User: The target is an FCP1 homology domain-containing protein from a marine sediment metagenome.

Target sequence: MSLPIFIDIDGTLTMTGGEPWGEPCPERLQRVRDLVAAGEEVVIWSGGGTAYARAFADKHGLEVMAVVGKPGLMVDDNPNLRPEQRLQTVLPEDFFHDC

Starting minibinder: SKKRKWVKGKVTITATDKNGKTTRIVVPMEIGNFTAEALRRIVIGLFLILLERFPDYVEFSAKVEQEEDGSTLLELEYTAAELAALQ

Here is the predicted structure of the unmutated complex.
Amino acid sequence: MSLPIFIDIDGTLTMTGGEPWGEPCPERLQRVRDLVAAGEEVVIWSGGGTAYARAFADKHGLEVMAVVGKPGLMVDDNPNLRPEQRLQTVLPEDFFHDC
Amino acid sequence: SKKRKWVKGKVTITATDKNGKTTRIVVPMEIGNFTAEALRRIVIGLFLILLERFPDYVEFSAKVEQEEDGSTLLELEYTAAELAALQ
Repeated sequence: MSLPIFIDIDGTLTMTGGEPWGEPCPERLQRVRDLVAAGEEVVIWSGGGTAYARAFADKHGLEVMAVVGKPGLMVDDNPNLRPEQRLQTVLPEDFFHDC
Repeated sequence: SKKRKWVKGKVTITATDKNGKTTRIVVPMEIGNFTAEALRRIVIGLFLILLERFPDYVEFSAKVEQEEDGSTLLELEYTAAELAALQ
């Protein structure tokens, strides 16, 4: 079974810091559009909530299947949940192949 | 405008640990284009994320409800073993 790809906004599809805040990364946005067009199931998720994520997807033409708020109960300082663990978490540069 | 029709809802996940203690996790969502099967895959993805972060959970159940009328869009249940077999 193929599972959806959960893609973060801040720091992943946008650059952090600088002015204006949340400057989009056009190449990564296009890669997401290409994934959707190829039939991949993409979910955008954000700690900023669903209204923020929905507005972002609409503004940039990301026809993703859903947007999801990151759960507030997932506050976790477990050092064993590092980004490189297993296939469910990858760094943005490893997923998009950009450096 | 590039606005799409979005359905507002939430998924309520009940996770049970190895000592039988349950934790309820409510995740808001807005759904663009979906089938029941696609929604199921989203929820399984959430279970896998929770299991990765909290490896003591042994069982997960979820109910997805539409905000507009409270109707149930999906219910499902997986053990940690069943989730591991999907990877």

All structures and outcomes here are model predictions, untested by experiment.

What does the binder edit T22K do?

Advisor: Predicted affinity is essentially unchanged, so the starting design remains the current lead. Binder T22, on strand 2, has no steady target contact, and lysine only grazes target D77, apparently too little for the opposite charges to matter.

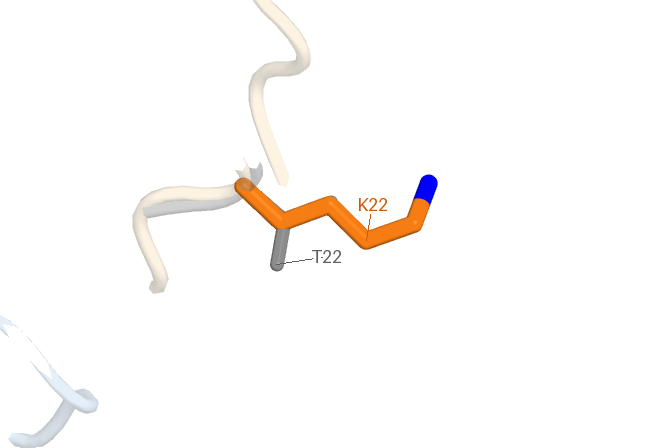
T22K, with the old binder laid onto the new pose and no target residue near enough to draw; close-ups show old side chains gray, new ones orange and target residues blue. Dashes in these pictures mark polar contacts in a single prediction; the description keeps to bonds found in a majority of the models.

User: What about I25T/M29N/I49L/R53F?

Advisor: This candidate is a far poorer predicted binder, with no reliable pose. In the lead, binder I25 and M29 on strand 2 rest against target P71 and V68, while I49 on helix 1 meets target F6 and W45. Binder R53 has no steady contact. Making two hydrophobic strand contacts polar may be costly, but no edit is isolated.

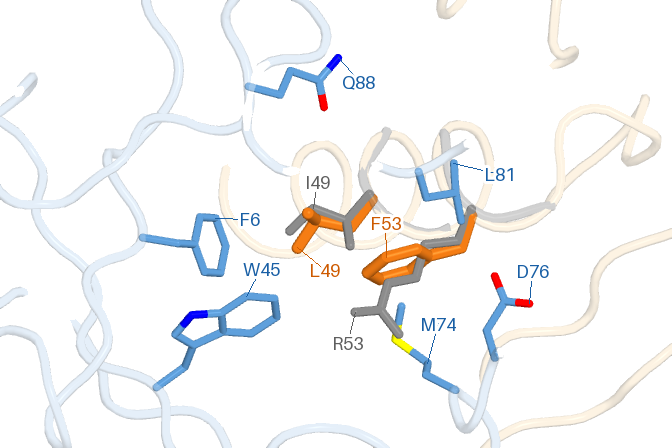
R53F and I49L, laid onto the earlier design's pose, near target F6, W45, M74, D76, L81 and Q88.

User: And I42F alone?

Advisor: Predicted affinity decreases sharply, and the model cannot place the binder with confidence. Binder I42, on helix 1, nestles against target V43 and M65. Phenylalanine is also hydrophobic, so the likely problem is fitting its bulky, rigid ring into that space.

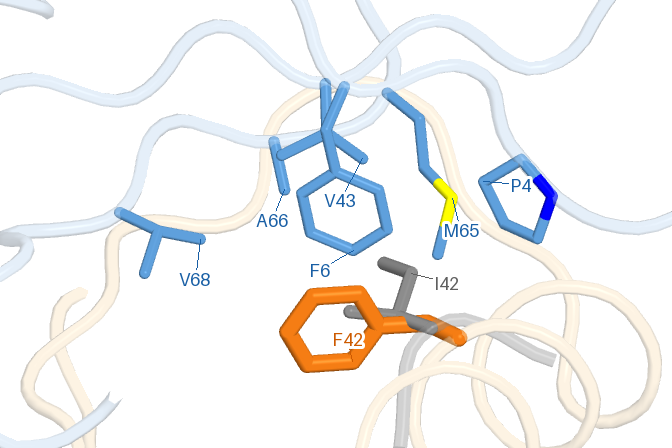
I42F amid target P4, F6, V43, M65, A66 and V68.

User: How does R4M/I25W/I31P/Q87W fare?

Advisor: It is far inferior by the score and has no dependable pose. Binder R4, in a loop, normally lies against target E63 and hydrogen-bonds to the target's V64 backbone, which methionine's side chain cannot do. Binder I25 contacts target P71, I31 brushes target M65 and A66, and Q87 has no steady partner. Proline at 31 could disrupt strand 2, though any of these edits might contribute.

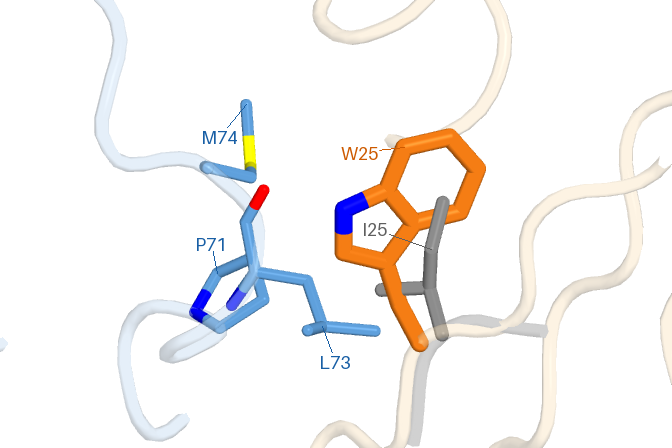
I25W, laid onto the earlier design's pose, near target P71, L73 and M74.

User: What happens with M29T?

Advisor: The edit is predicted to diminish binding. Binder M29 lies against target V68, whereas threonine gives up that contact and hydrogen-bonds to the backbone of target V67. The new bond seems a poor trade for a long hydrophobic side chain covering the valine.

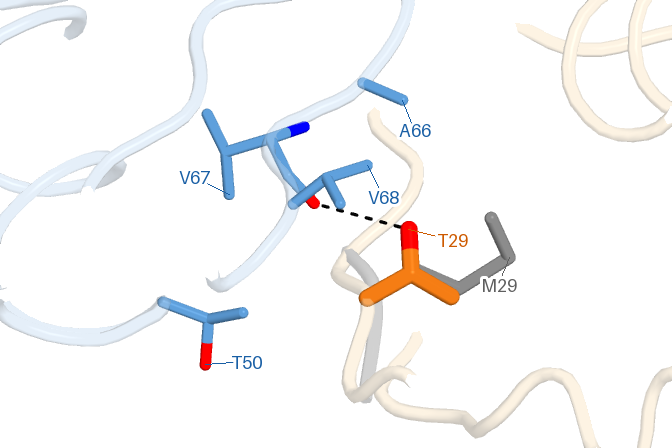
M29T beside target T50, A66, V67 and V68.

User: And P28D/L46I/I49E?

Advisor: The score is about level, and the lead stays. On strand 2, binder D28 loses proline's packing against target T50 and G69 but keeps the backbone hydrogen bond to G69. On helix 1, I46 still meets target F6, while E49 retains target W45 and loses F6. Binder W6 and E30 also lose hydrogen bonds to target D58 and T50. These losses are either tolerated or offset.

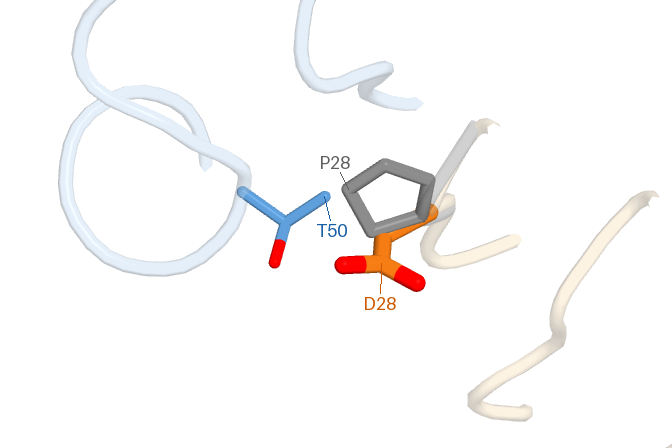
P28D near target T50, with the old binder laid onto the new pose.

User: What does P28V/R41Q/I49F/Q87L give?

Advisor: A poorer predicted binder. Binder R41, on helix 1, contacts target M1 and P4 and forms a salt bridge with target E41; neutral glutamine keeps only P4. Binder V28 preserves the backbone bond to target G69, F49 swaps target F6 for L87, and the binder's own L87 just grazes target L3. The lost salt bridge is a plausible cause, unproven among these edits.

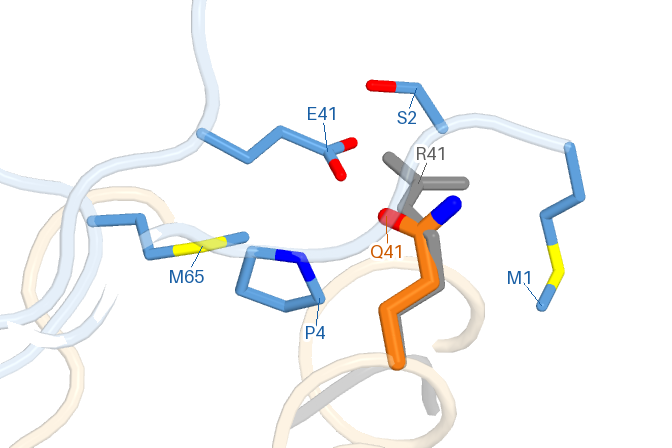
R41Q with target M1, S2, P4, E41 and M65.

User: How about R41V/I44V/I49M?

Advisor: Predicted affinity decreases. Binder V41 touches target P4 and E41 but cannot form the salt bridge. Nearby on helix 1, the shorter V44 keeps target M1 and loses L3, while M49 holds target F6 and W45 and adds L87. Both candidates lacking R41 fall behind, which suggests its charge helps, although both carry other edits.

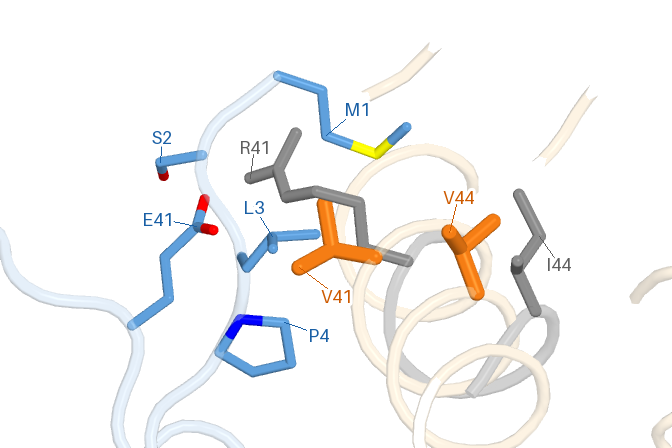
R41V and I44V facing target M1, S2, L3, P4 and E41.

User: What is the result for W6Q/M29F/E30L/R53K?

Advisor: It is predicted to diminish binding greatly, and no trustworthy pose emerges. Binder W6, on strand 1, covers target R54, A66 and V67. Binder E30, on strand 2, forms a salt bridge with target R54 and hydrogen-bonds to target T50. Glutamine lacks the broad ring and leucine the charge, so this patch probably suffers twice. M29F also alters the contact with target V68, while binder R53 has no steady contact to lose.

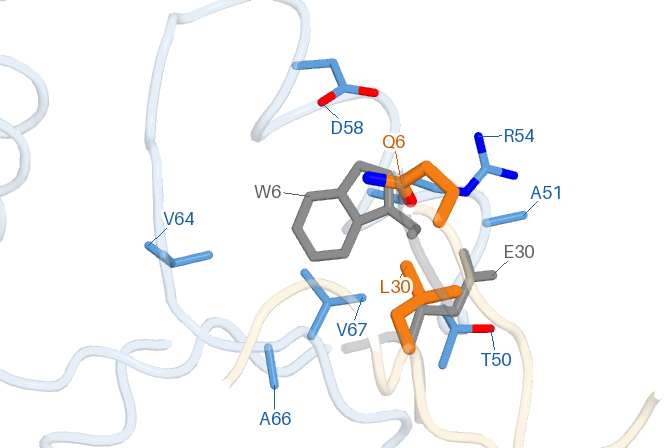
E30L and W6Q, laid onto the earlier design's pose, near target T50, A51, R54, D58, V64, A66 and V67.

User: And T22K/G32A/L46I/L48I?

Advisor: This candidate is superior by the score and becomes the current lead. Binder A32 keeps glycine's backbone hydrogen bond with target M65, I46 still contacts target F6, I48 loosens the contact with target L3, and K22 has no steady partner. The contacts don't explain the gain. Alanine might steady strand 2 by being less flexible than glycine, but that edit is not isolated.

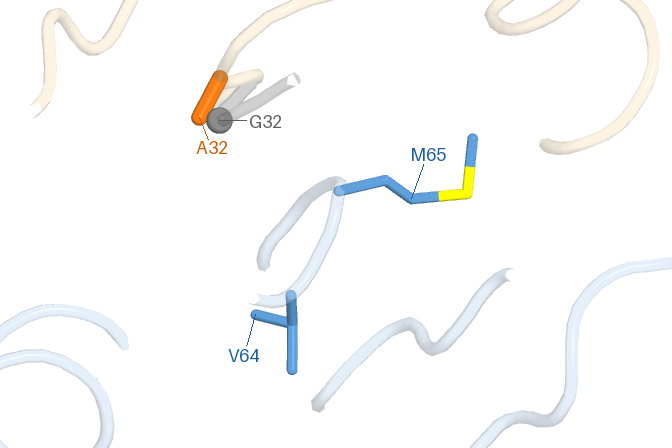
G32A beside target V64 and M65.

User: What does P28E do on that background?

Advisor: Predicted affinity increases, and P28E joins the current lead. Glutamate gives up proline's packing on target T50 and G69 while retaining the backbone bond to G69. Elsewhere, binder T23 gains contact with target M74 and binder I31 with target A66, though binder E52 loses target Q88. The strand may settle better against the target, since glutamate itself adds no contact.

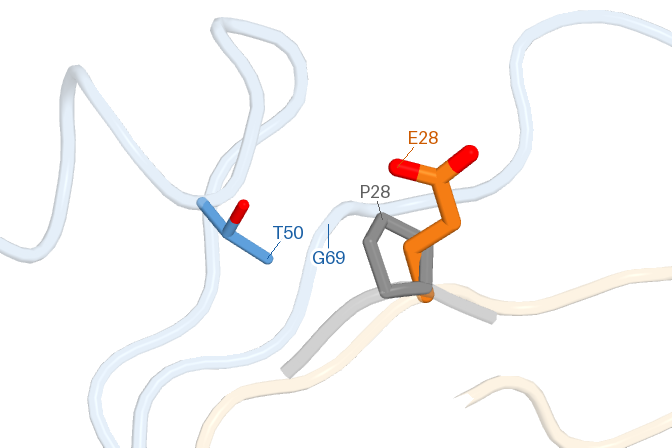
P28E next to target T50 and G69.

User: How does E30D/E52M/L86E compare?

Advisor: It is a much poorer predicted binder. Binder D30 keeps the salt bridge to target R54 and the backbone bond to target V67, but the shorter side chain loses the hydrogen bond to target T50. On helix 1, M52 gains packing on target T89. On helix 2, E86 puts a charge against hydrophobic target M1, where leucine sat. Either the lost reach or that mismatch could hurt.

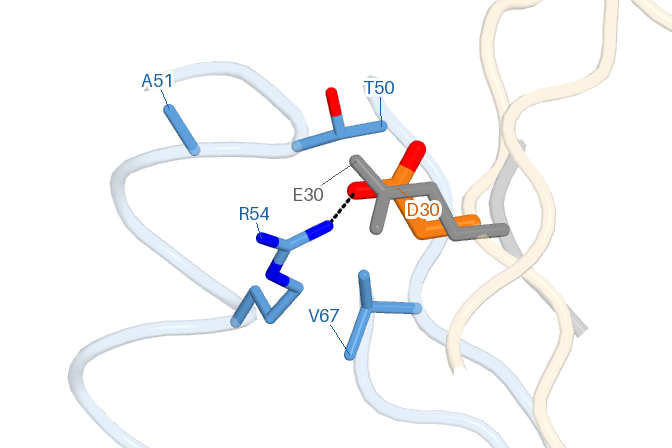
E30D with target T50, A51, R54 and V67.

User: And W6Y/K22T/R53D/A84K?

Advisor: Predicted affinity decreases steeply. Binder Y6 still lies on target R54 but loses target A66, which the larger tryptophan reaches. Binder D53 moves against target R86, T22 only skims the target, and K84 makes no steady contact. Reduced coverage at position 6 is a reasonable suspect, though it is not tested alone.

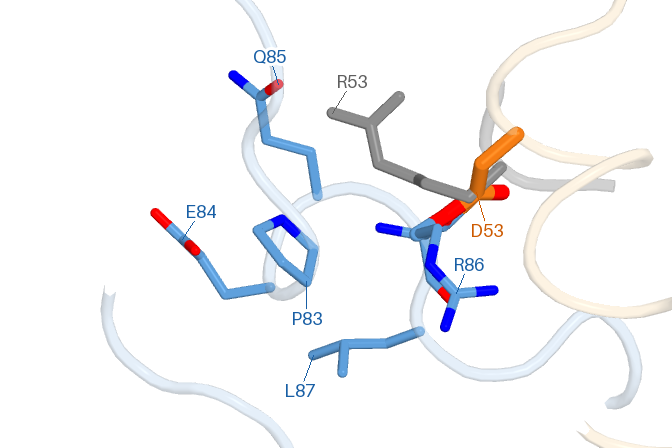
R53D near target P83, E84, Q85, R86 and L87.

User: What about I42V?

Advisor: Predicted binding hardly moves, and the edit is not kept. Binder I42 contacts target F6 and M65 in the current lead, and valine keeps only M65. Set beside I42F, this suggests the site tolerates a slightly smaller aliphatic residue much better than a large ring.

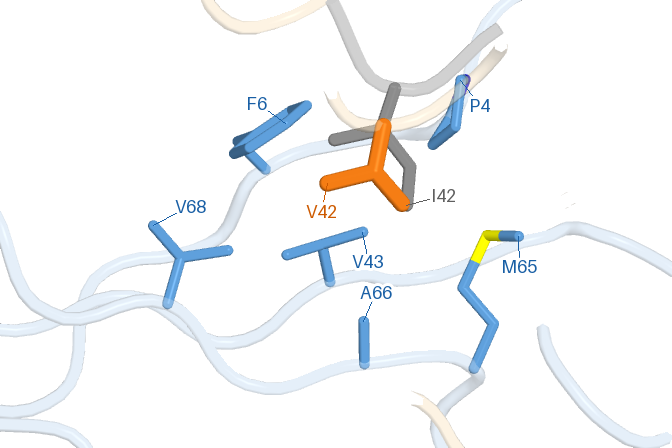
I42V amid target P4, F6, V43, M65, A66 and V68.

User: How does S1Y/R4Y/T23Y do?

Advisor: It is inferior by the score. Binder Y4 loses arginine's contact with target E63 and its hydrogen bond to the target's V64 backbone. On strand 2, Y23 loses threonine's packing against target M74 and L81. Binder Y1 merely brushes target E63, as serine does. The added rings thus seem to remove contacts without supplying their own.

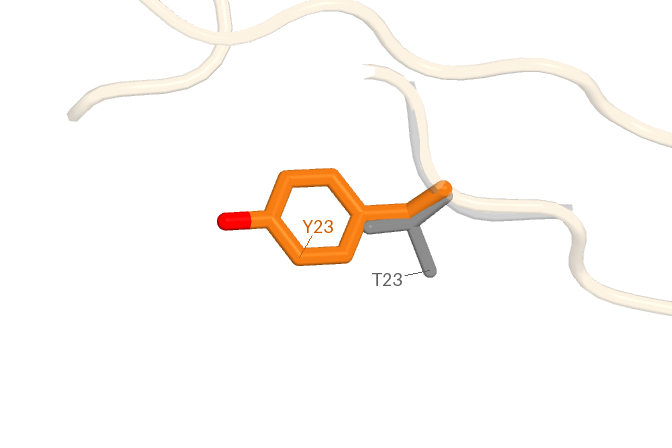
T23Y, with the old binder laid onto the new pose and no target residue near enough to draw.

User: And F54N?

Advisor: Predicted affinity stays much the same, and so does the lead. Binder F54, in a loop, rests on target L87, whereas asparagine lightly touches target D76 and N78. That hydrophobic contact appears dispensable.

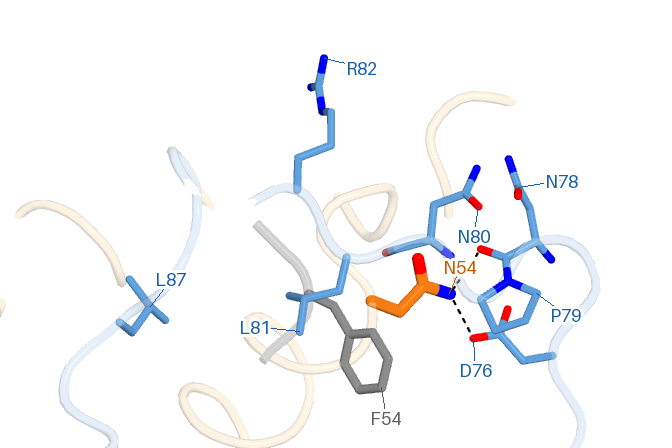
F54N near target D76, N78, P79, N80, L81, R82 and L87.

User: What does M29E do?

Advisor: It makes a poorer predicted binder. Binder E29 only grazes target T50, V67 and V68, in place of methionine's packing on V68, and contacts gained elsewhere do not compensate. As with M29T, a polar side chain seems ill suited to this hydrophobic spot.

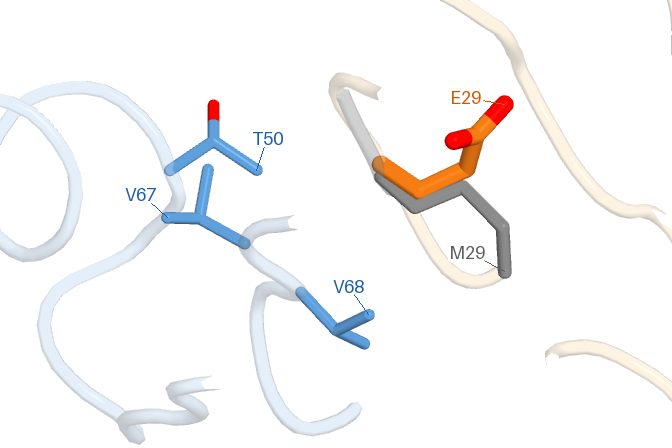
M29E beside target T50, V67 and V68.

User: What comes of R24E/A38K/R53Q?

Advisor: The combination is predicted to boost binding and becomes the current lead. On helix 1, binder K38 lies against target M65, which alanine scarcely reaches, presumably using the hydrocarbon part of its side chain. Binder E24 loses arginine's faint contacts with target M74 and V75, and Q53 brushes target L81 and Q85 instead of L87. The added packing may help, but the credit belongs to the set.

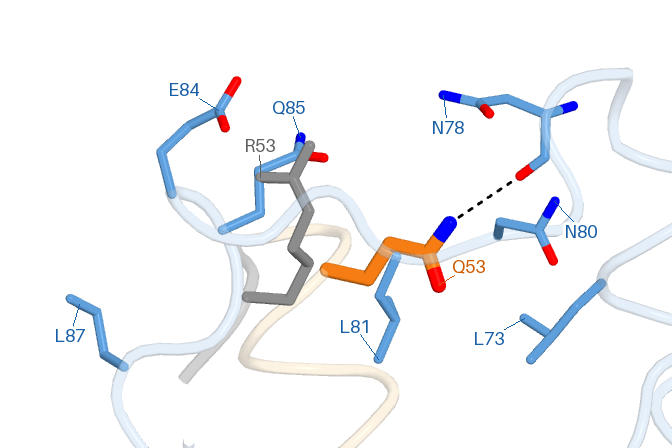
R53Q near target L73, N78, N80, L81, E84, Q85 and L87.

User: And R4Q/A32I/K38M?

Advisor: This candidate is far inferior by the score. Binder Q4 loses arginine's hold on target E63 and V64. Binder I32 keeps the backbone bond to target M65, and M38 still lies against that residue. Losing R4 is the clearest contact change, though strain from the bulkier I32 could also contribute.

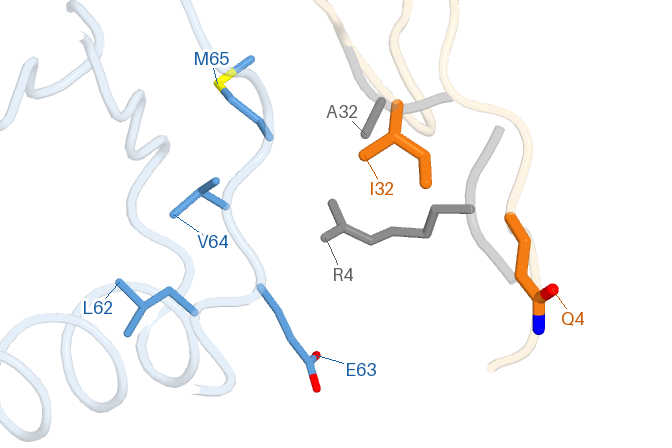
A32I and R4Q with target L62, E63, V64 and M65.

User: Which design is best overall, and what does this target want?

Advisor: The best carries T22K/R24E/P28E/G32A/A38K/L46I/L48I/R53Q. It is a far better predicted binder than the start, with a confidently modelled interface.

Its sequence: SKKRKWVKGKVTITATDKNGKKTEIVVEMEIANFTAEKLRRIVIGIFIILLEQFPDYVEFSAKVEQEEDGSTLLELEYTAAELAALQ

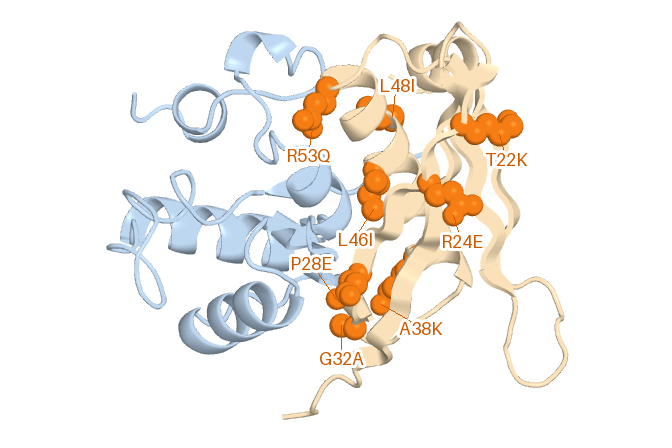
The final complex, with the target pale blue, the binder pale orange and side chains that differ from the start as orange spheres.

The predictions favor a binder strand whose backbone pairs with target G69, V67 and M65 through positions 28, 30 and 32. Along it, they prefer glutamate to proline at 28 and a hydrophobic methionine at 29, against target V68. Binder E30 and W6 share the patch around target R54, while binder R4 and R41 reach target E63 and E41. Candidates replacing any of those four fall behind, though always alongside other edits.

On helix 1, the predictions favor modest aliphatic side chains: isoleucine or valine at 42 against target M65, isoleucine at 44 against target M1 and L3, and isoleucines at 46 and 49 against target F6 and W45, though 49 appears more permissive. Binder K38 adds cover over target M65, while positions 22 and 54 seem tolerant. The clearest things to avoid are a bulky ring at 42 and a polar or charged residue at 29.